A tryptophan on one of the target's helices forms the hub of this binding site, with a run of glutamates to one side and further aromatic residues and arginines to the other. The target is a nucleotide pyrophosphohydrolase from Candidatus Thermoplasmatota, and the binder is a nanobody of 124 residues.

Target sequence: MRISEAQRLIREMYFQRDRARGLLGTYLWFIEEVGELAEAMREGEGMEEEFADVLAWLLSLANLVGVDVEGAFLSKYYDKAPGRS

Starting binder: QVQLVESGGGLVQPGGSLRLSCAASGFTVSKYVMAWFRQAPGKEREGVSWLGGRVGVTTYVDSVKDRFTISRHNANNTVYLQMNMLKPEDTAIYYCAATTKSFGFDEPEFYDYWGQGTQVTVSS

The predicted pose of the binder on its target:
């Protein structure tokens, strides 16, 4: 699955709820999830679910502000990837 | 064996206050998203307030903002809903619920554990 496809899936499932909650509220819950990931890493357990949830919140934020995450990532990092010339 | 037990509901006049309690056993409330939902007669169940487990982020449905406050006391593993300035439209059965899934937290389908509910009635 491409990042753009994941972002579209998250939009289809959650955009209306995220918009109703607003950008600040959605950002705060993203920070809550980052805290959950940090705890999972400290405990050595549950990291896979927390990484998925952090990504989902990030994509929700990107949808709220109209950023194409895959495009932004490629634009910033593609020419710097190892093995590229 | 997980249990959520609500208490503190009752009959109150408009403008009054109530404090709901949700005593949890079988898990630690600070590791879960804790939530209050309510269901009025003939209506679908709706979310009221949510509290994140780690950071403690709170969210409220617009109709209760500035009137309701969700909180928790980790020492007794209990979550509270302080309800002030109560209105007749707040009349409902209030349910405590818990989930480990913070993404999608406002969807009732994502909640693993539910209490039995406590009735809140606001009338003169």
């Amino acid at each position: 699955m491409r990042i753009s496809e994941a972002q579209r899936l998250i939009r289809e499932m959650y955009f209306q709820r995220d918009r109703a909650r607003g950008l600040l509220g959605t950002y705060l819950w993203f920070i809550e999830e980052v805290g959950e990931l940090a705890e999972a890493m400290r405990e050595g357990e549950g990291m896979e679910e927390e990484f998925a949830d952090v990504l989902a919140w990030l994509l929700s934020l990107a949808n709220l502000v109209g950023v194409d995450v895959e495009g932004a990532f490629l634009s910033k990092y593609y020419d710097k990837a190892p093995g590229r010339s | 064996q997980v249990q959520l037990v609500e208490s503190g509901g009752g009959l109150v006049q408009p403008g009054g206050s109530l404090r709901l309690s949700c005593a949890a056993s079988g898990f630690t409330v600070s590791k879960y998203v804790m939530a209050w939902f309510r269901q009025a007669p003939g209506k679908e169940r709706e979310g009221v307030s949510w509290l994140g487990g780690r950071v403690g982020v709170t969210t409220y449905v617009d109709s209760v903002k500035d009137r309701f406050t969700i909180s928790r006391h980790n020492a007794n593993n209990t979550v509270y809903l302080q309800m002030n300035m109560l209105k007749p439209e707040d009349t409902a059965i209030y349910y405590c619920a818990a989930t480990t899934k913070s993404f999608g937290f406002d969807e009732p389908e994502f909640y693993d554990y539910w209490g039995q509910g406590t009735q809140v009635t606001v009338s003169s």

All structures here are models, and every effect on binding is computed from them rather than measured. Numbering runs sequentially along each chain, not by an antibody scheme.

The hub is the target's Trp29, which all three binding loops touch at the start. The binder's CDR2 also lies along target Glu32, while its CDR3 reaches target Tyr14, Arg17, Arg21 and Trp57. Each variant changes the binder and is compared with the reference, the best design so far.

## Variant 1: position 103

Carrying leucine in place of Phe103, the binder is predicted to bind about as well as the starting design, which remains the reference. This CDR3 phenylalanine nestles among target Ile10, Tyr14, Asp53, Ala56 and Trp57. Leucine gives up Ile10 and Asp53 but keeps the rest, suggesting that a smaller hydrophobic side chain suffices.

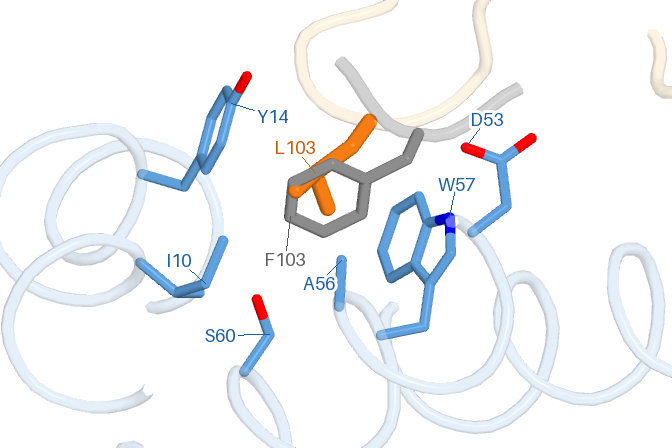
Leucine in place of Phe103 near target Tyr14, Ala56 and Trp57, with the old side chain gray, the new one orange and target residues blue. In every panel, a dashed line is a polar contact in that particular model; the description keeps to bonds found in a majority of the models.

## Variant 2: positions 50, 58, 59 and 102

Were the binder to take on leucine in place of Trp50, serine in place of both Thr58 and Thr59, and histidine in place of Ser102, the predicted result would be weaker binding. In the reference, Trp50, Thr59 and Ser102 all touch target Trp29. Disturbing its surroundings may be costly, but the variant cannot be placed reliably enough to tell.

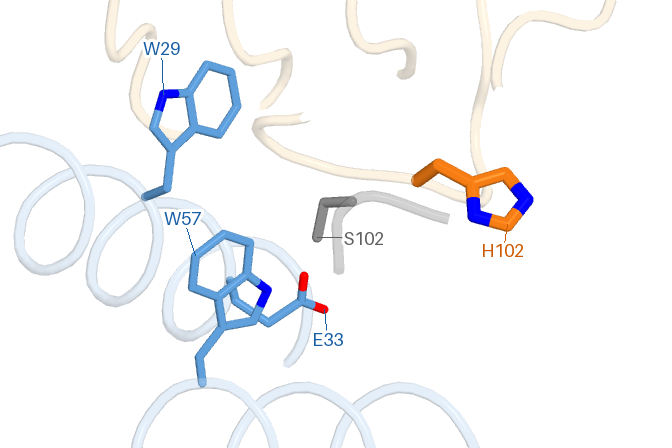
Histidine in place of Ser102, with target Trp29, Glu33 and Trp57.

## Variant 3: positions 54, 57, 59 and 103

With asparagine in place of Arg54, tryptophan in place of Val57, lysine in place of Thr59 and tyrosine in place of Phe103, the binder likely ranks far below the reference. The changes put at risk Arg54's salt bridge to target Glu39 and the fit of Val57 and Thr59 against target Trp29. No dependable binding geometry emerges, so the cause stays open.

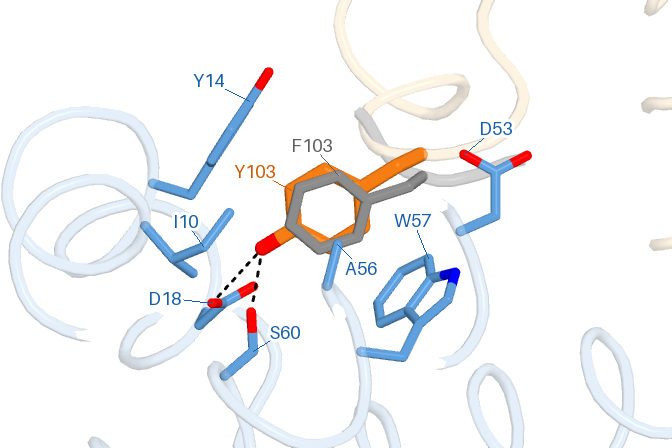
Tyrosine in place of Phe103, with target Tyr14, Ala56 and Trp57.

## Variant 4: positions 53, 57, 102 and 103

Our calculations indicate that histidine in place of both Gly53 and Phe103, tryptophan in place of Val57 and tyrosine in place of Ser102 strongly disfavor complex formation. The binder's position is again uncertain. Small residues lying against target Trp29 and Glu32 have become rings, so crowding is a plausible but unproven explanation.

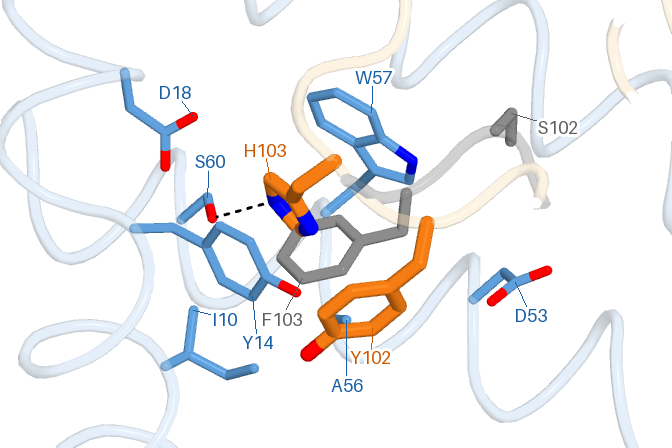
Histidine in place of Phe103 and tyrosine in place of Ser102, with target Tyr14, Asp53 and Trp57.

## Variant 5: positions 53, 54 and 105

With arginine in place of Gly53, glutamine in place of Arg54 and tyrosine in place of Phe105, the predicted grip on the target is tighter than before. This variant becomes the reference.

In effect, CDR2's positive charge moves along by one residue. Gln54 gives up the salt bridge to target Glu39, while Arg53 pairs with target Glu36, Glu39 and Glu50, and both keep their backbone hydrogen bonds to target Glu32. In CDR3, Tyr105 retains phenylalanine's contacts with target Arg21, Trp29 and Trp57 and adds a hydrogen bond to Arg21. Either gain could help, and this variant cannot separate them.

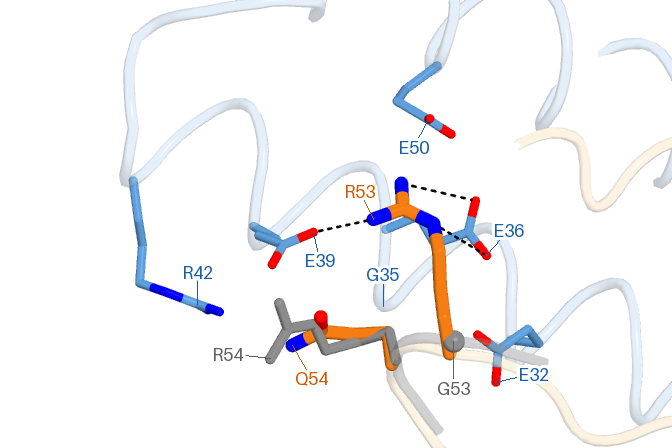
Arginine in place of Gly53 and glutamine in place of Arg54, with target Glu32, Glu36, Glu39 and Glu50.

## Variant 6: position 52

Carrying serine in place of Gly52, the binder is improved in predicted binding and becomes the reference. This CDR2 glycine only grazes target Trp29 and Glu32, whereas serine rests against both and hydrogen-bonds to Glu32. It seems to fill a small gap while offering the carboxylate a partner. Binder Asp106 also gains a salt bridge to target Arg17, though some contacts lapse, including Arg53's to target Glu50.

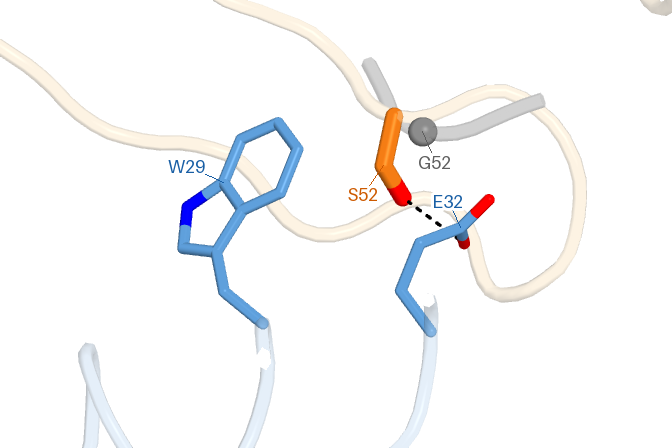
Serine in place of Gly52, with target Trp29 and Glu32.

## Variant 7: position 105

Were the binder to take on leucine in place of Tyr105, we would expect a large loss of binding. Tyrosine's flat ring lies against target Arg21, Trp29 and Trp57, and leucine offers neither that face nor a hydrogen-bonding group. Hydrophobicity alone appears insufficient, although the variant has no trustworthy placement to inspect. Tyrosine stays.

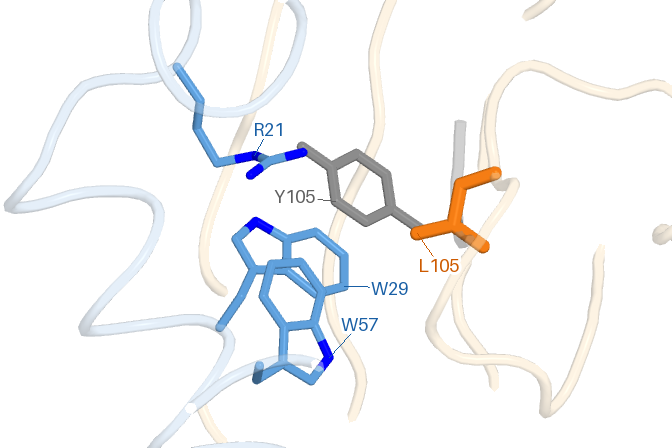
Leucine in place of Tyr105, with target Arg21, Trp29 and Trp57.

## Variant 8: positions 102, 103 and 105

With threonine in place of Ser102, leucine in place of Phe103 and histidine in place of Tyr105, the binder likely ranks far below the reference. Thr102 shifts from target Trp29 and Glu36 toward Glu33, Asp53 and Trp57. His105 loses target Arg21, and binder Arg53 switches acidic partners. Since leucine at 103 is tolerated in variant 1, suspicion falls on the other changes.

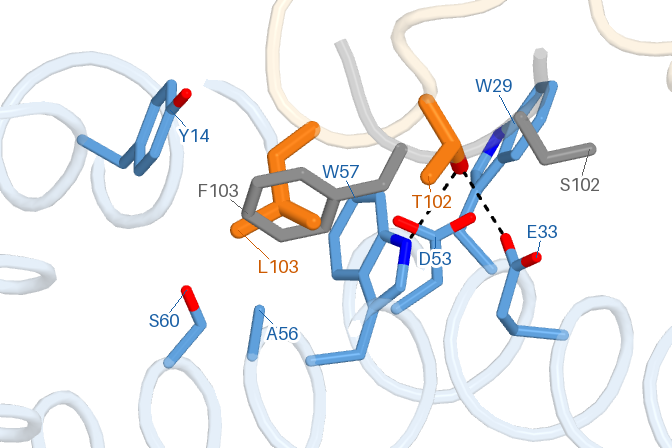
Leucine in place of Phe103 and threonine in place of Ser102, with target Tyr14, Glu33, Asp53 and Trp57.

## Variant 9: positions 101, 102 and 105

Our calculations indicate that histidine in place of Lys101, methionine in place of Ser102 and glutamine in place of Tyr105 strongly disfavor the complex. They remove the charge that pairs with target Glu49, the hydroxyl that bonds to target Glu36 and the ring beside target Arg21. The model settles on no clear arrangement, leaving each change's share unknown.

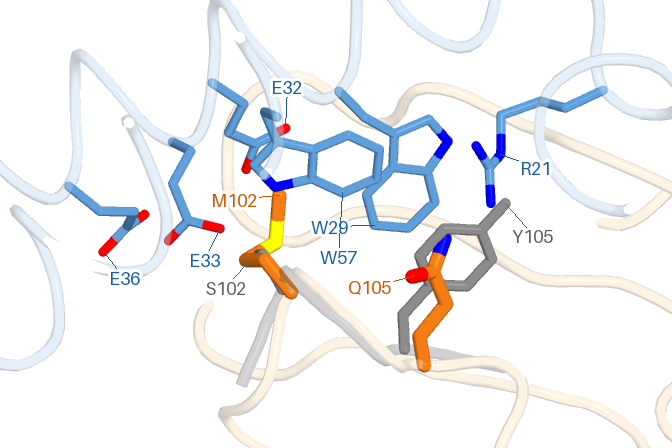
Methionine in place of Ser102 and glutamine in place of Tyr105, with target Arg21, Trp29 and Glu36.

## Variant 10: positions 54, 102 and 106

With phenylalanine in place of Gln54, arginine in place of Ser102 and tryptophan in place of Asp106, the modelled grip is much looser than before. Arg102 makes salt bridges to target Glu33, Glu36 and Glu50, but Phe54 loses target Glu36, and Trp106 trades a salt bridge with target Arg17 for packing against Arg17 and Tyr14. Notice that extra salt bridges do not guarantee a better prediction.

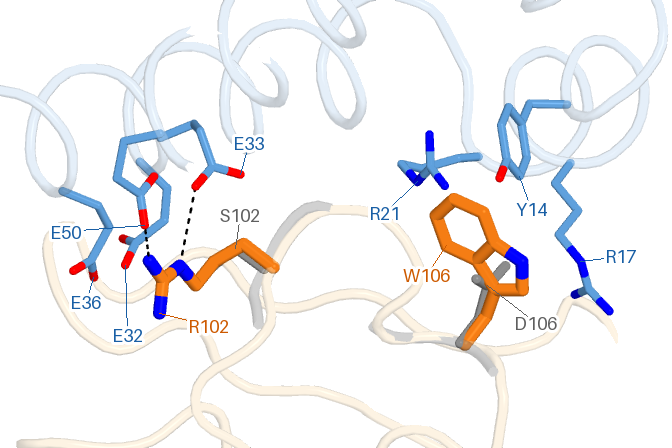
Arginine in place of Ser102 and tryptophan in place of Asp106, with target Tyr14, Arg17, Glu33 and Glu36.

## Variant 11: positions 55, 103 and 105

Carrying leucine in place of both Val55 and Tyr105, and isoleucine in place of Phe103, the binder is severely impaired in predicted binding. Leu55 preserves valine's contacts with target Ile31 and Glu32. Ile103 keeps only target Tyr14 and Trp57, and Leu105 only target Trp29. Variant 7 suggests that the change at 105 could explain the loss by itself.

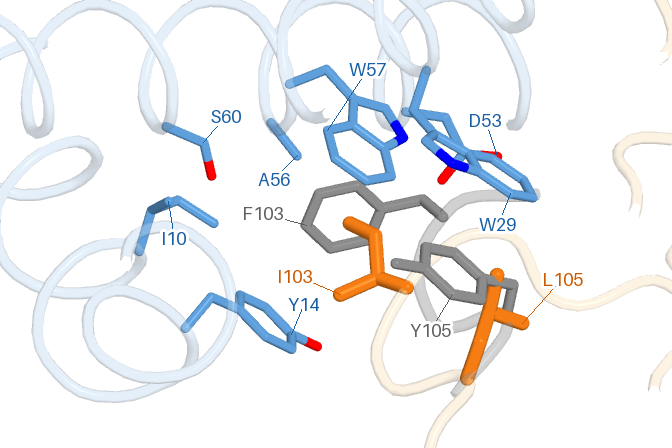
Isoleucine in place of Phe103 and leucine in place of Tyr105, with target Tyr14, Trp29 and Trp57.

## Variant 12: positions 101, 102 and 103

Were the binder to take on proline in place of Lys101, asparagine in place of Ser102 and tyrosine in place of Phe103, binding would be expected to weaken. Asn102 hydrogen-bonds to target Glu33 and Glu36, and Tyr103 to target Ser60 and the backbone of Ala56. However, Lys101's salt bridge to target Glu49 disappears, as does Asp106's to target Arg17. Those losses may outweigh the gains.

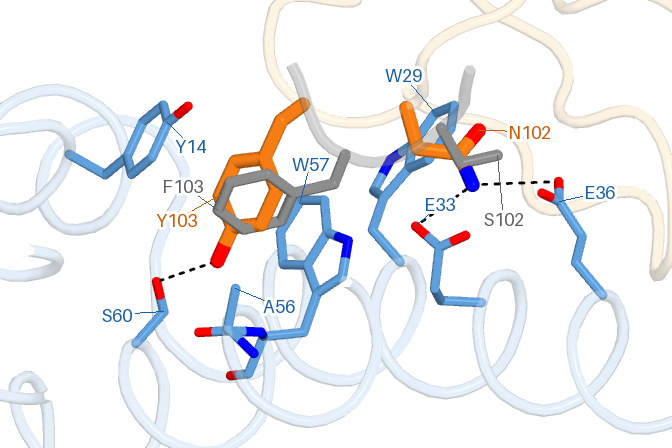
Tyrosine in place of Phe103 and asparagine in place of Ser102, with target Glu33, Glu36, Ala56 and Ser60.

## Variant 13: positions 59, 100 and 105

With leucine in place of Thr59, serine in place of Thr100 and arginine in place of Tyr105, the binder likely ranks far below the reference. Leucine cannot reproduce Thr59's hydrogen bond to target Trp29, and arginine would bring a like charge toward target Arg21. Thr100 only brushes target Glu36. Without a reliable model of the complex, these explanations remain tentative.

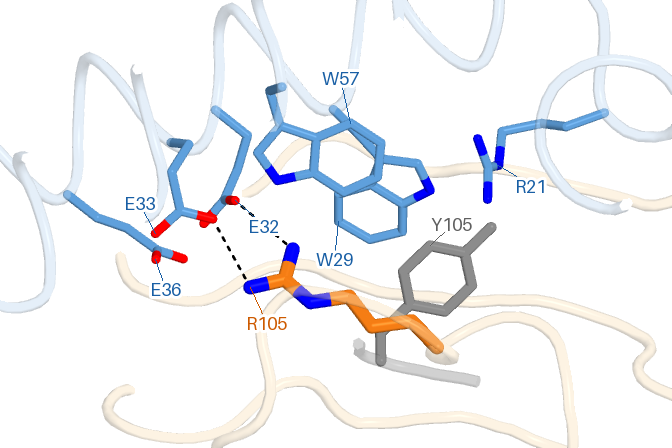
Arginine in place of Tyr105, with target Arg21, Trp29 and Trp57.

## Variant 14: position 105

Our calculations indicate that histidine in place of Tyr105, on its own, strongly disfavors complex formation. The smaller ring still meets target Trp29 and Trp57 but no longer reaches Arg21. The disturbance extends to CDR2, where Ser52 and Arg53 lose hydrogen bonds to target Glu32. Because phenylalanine and tyrosine both touch Arg21, a six-membered ring seems better suited to this spot.

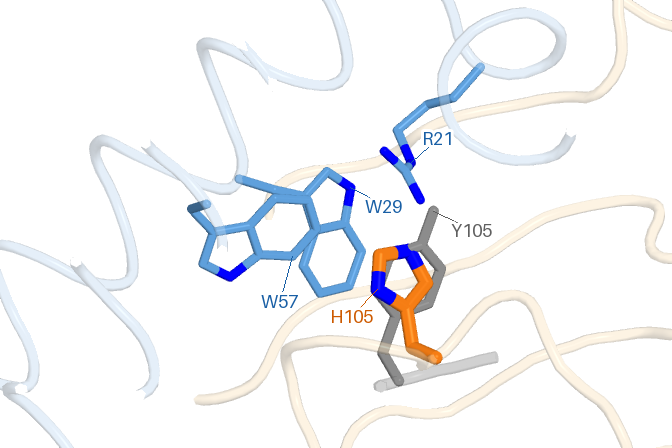
Histidine in place of Tyr105, with target Arg21, Trp29 and Trp57.

## Variant 15: positions 53, 105 and 106

With tyrosine in place of Arg53, histidine in place of Tyr105 and glutamate in place of Asp106, the predicted grip is much looser than before. Tyr53 lies against target Glu32 and Glu36 but forfeits arginine's salt bridges. His105 again misses target Arg21, which pairs with Glu106 instead. Histidine alone already gives a large predicted loss, so we learn little about its companions.

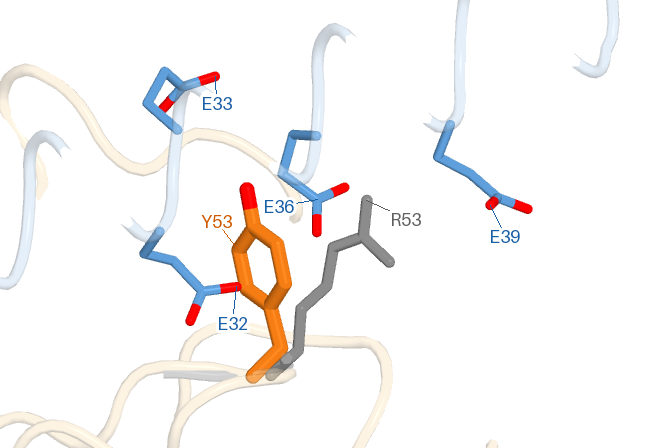
Tyrosine in place of Arg53, with target Glu32, Glu36 and Glu39.

## Variant 16: positions 54, 103, 106 and 108

Carrying isoleucine in place of Gln54, leucine in place of Phe103, and glutamate in place of both Asp106 and Pro108, the binder is improved in predicted binding and becomes the reference.

Ile54 keeps its backbone hydrogen bond to target Glu32 and now leans on that residue as well as Gly35 and Glu36. Glu106, longer than aspartate by one methylene, bridges to both target Arg17 and Arg21. Leu103 sits against target Tyr14, Asp53 and Trp57, while Glu108 makes no lasting contact and Tyr105 slips off target Trp57. The added packing and charge pairing plausibly help, but neither is tested alone.

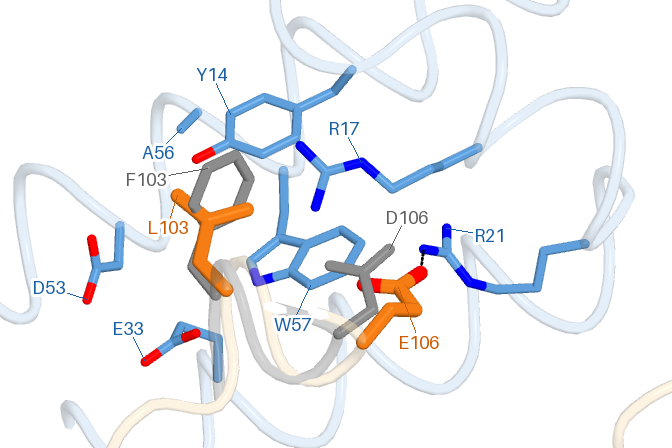
Leucine in place of Phe103 and glutamate in place of Asp106, with target Tyr14, Arg17, Arg21 and Trp57.

## Variant 17: position 104

Were the binder to take on leucine in place of Gly104, the computed result would be a loss of binding. Glycine skims target Tyr14 and Arg17, and leucine only Tyr14. Its neighbors actually gain contacts, Leu103 with target Ala56 and Tyr105 with target Trp57, so contacts do not explain the outcome. The loop may need glycine's backbone freedom.

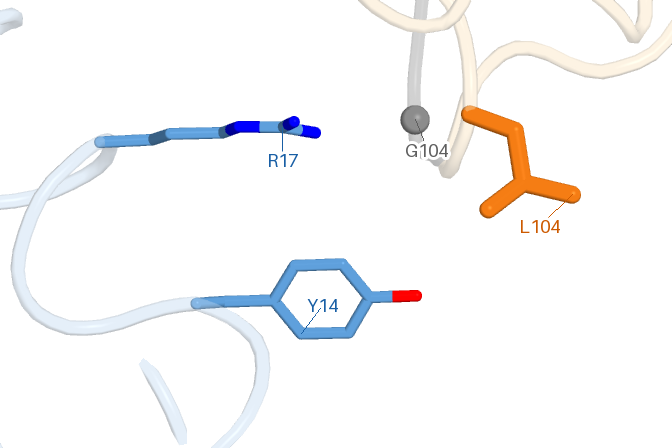
Leucine in place of Gly104, with target Tyr14 and Arg17.

## What the target wants

The best design overall is variant 16, predicted to bind far better than the start, with a confidently modelled interface. It carries forward Ser52, Arg53, Ile54, Leu103, Tyr105, Glu106 and Glu108.

Final binder: QVQLVESGGGLVQPGGSLRLSCAASGFTVSKYVMAWFRQAPGKEREGVSWLSRIVGVTTYVDSVKDRFTISRHNANNTVYLQMNMLKPEDTAIYYCAATTKSLGYEEEEFYDYWGQGTQVTVSS

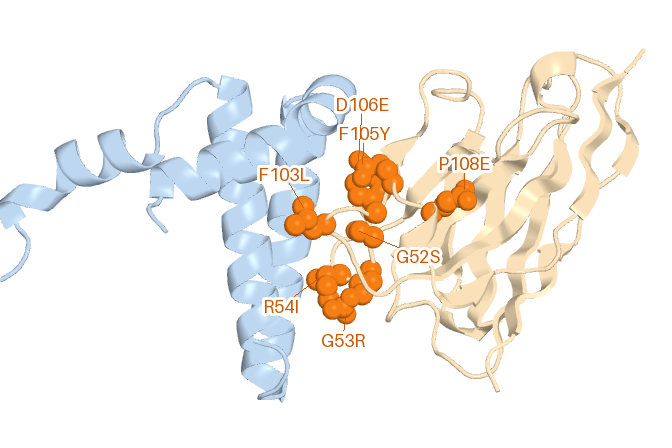
The final complex, with the target pale blue, the binder pale orange and side chains that differ from the start as orange spheres.

The predictions favor surrounding target Trp29 with the binder's compact Val33, Ser52, Val57, Thr59 and Ser102, together with a large ring at 105. Tyrosine suits that position, spanning target Trp29 and Arg21 and hydrogen-bonding to the latter. At binder position 103, either leucine or phenylalanine serves against target Tyr14 and Trp57.

They also favor hydrogen bonds to target Glu32 from Ser52 and the backbone of binder residues 53 to 55, with isoleucine at 54 lying along the helix. Charges are best matched locally: binder Arg53 faces target Glu36 and Glu39, Lys101 faces target Glu49, and Glu106 and Glu107 face the target's Arg17 and Arg21 patch.

The clearest changes to avoid are leucine or histidine at binder position 105 and leucine at 104, each predicted to weaken binding on its own. Every variant that replaces Ser102 or Thr59 also fares worse, but always alongside other changes, so keeping those small hydroxyl side chains is a precaution rather than an established rule.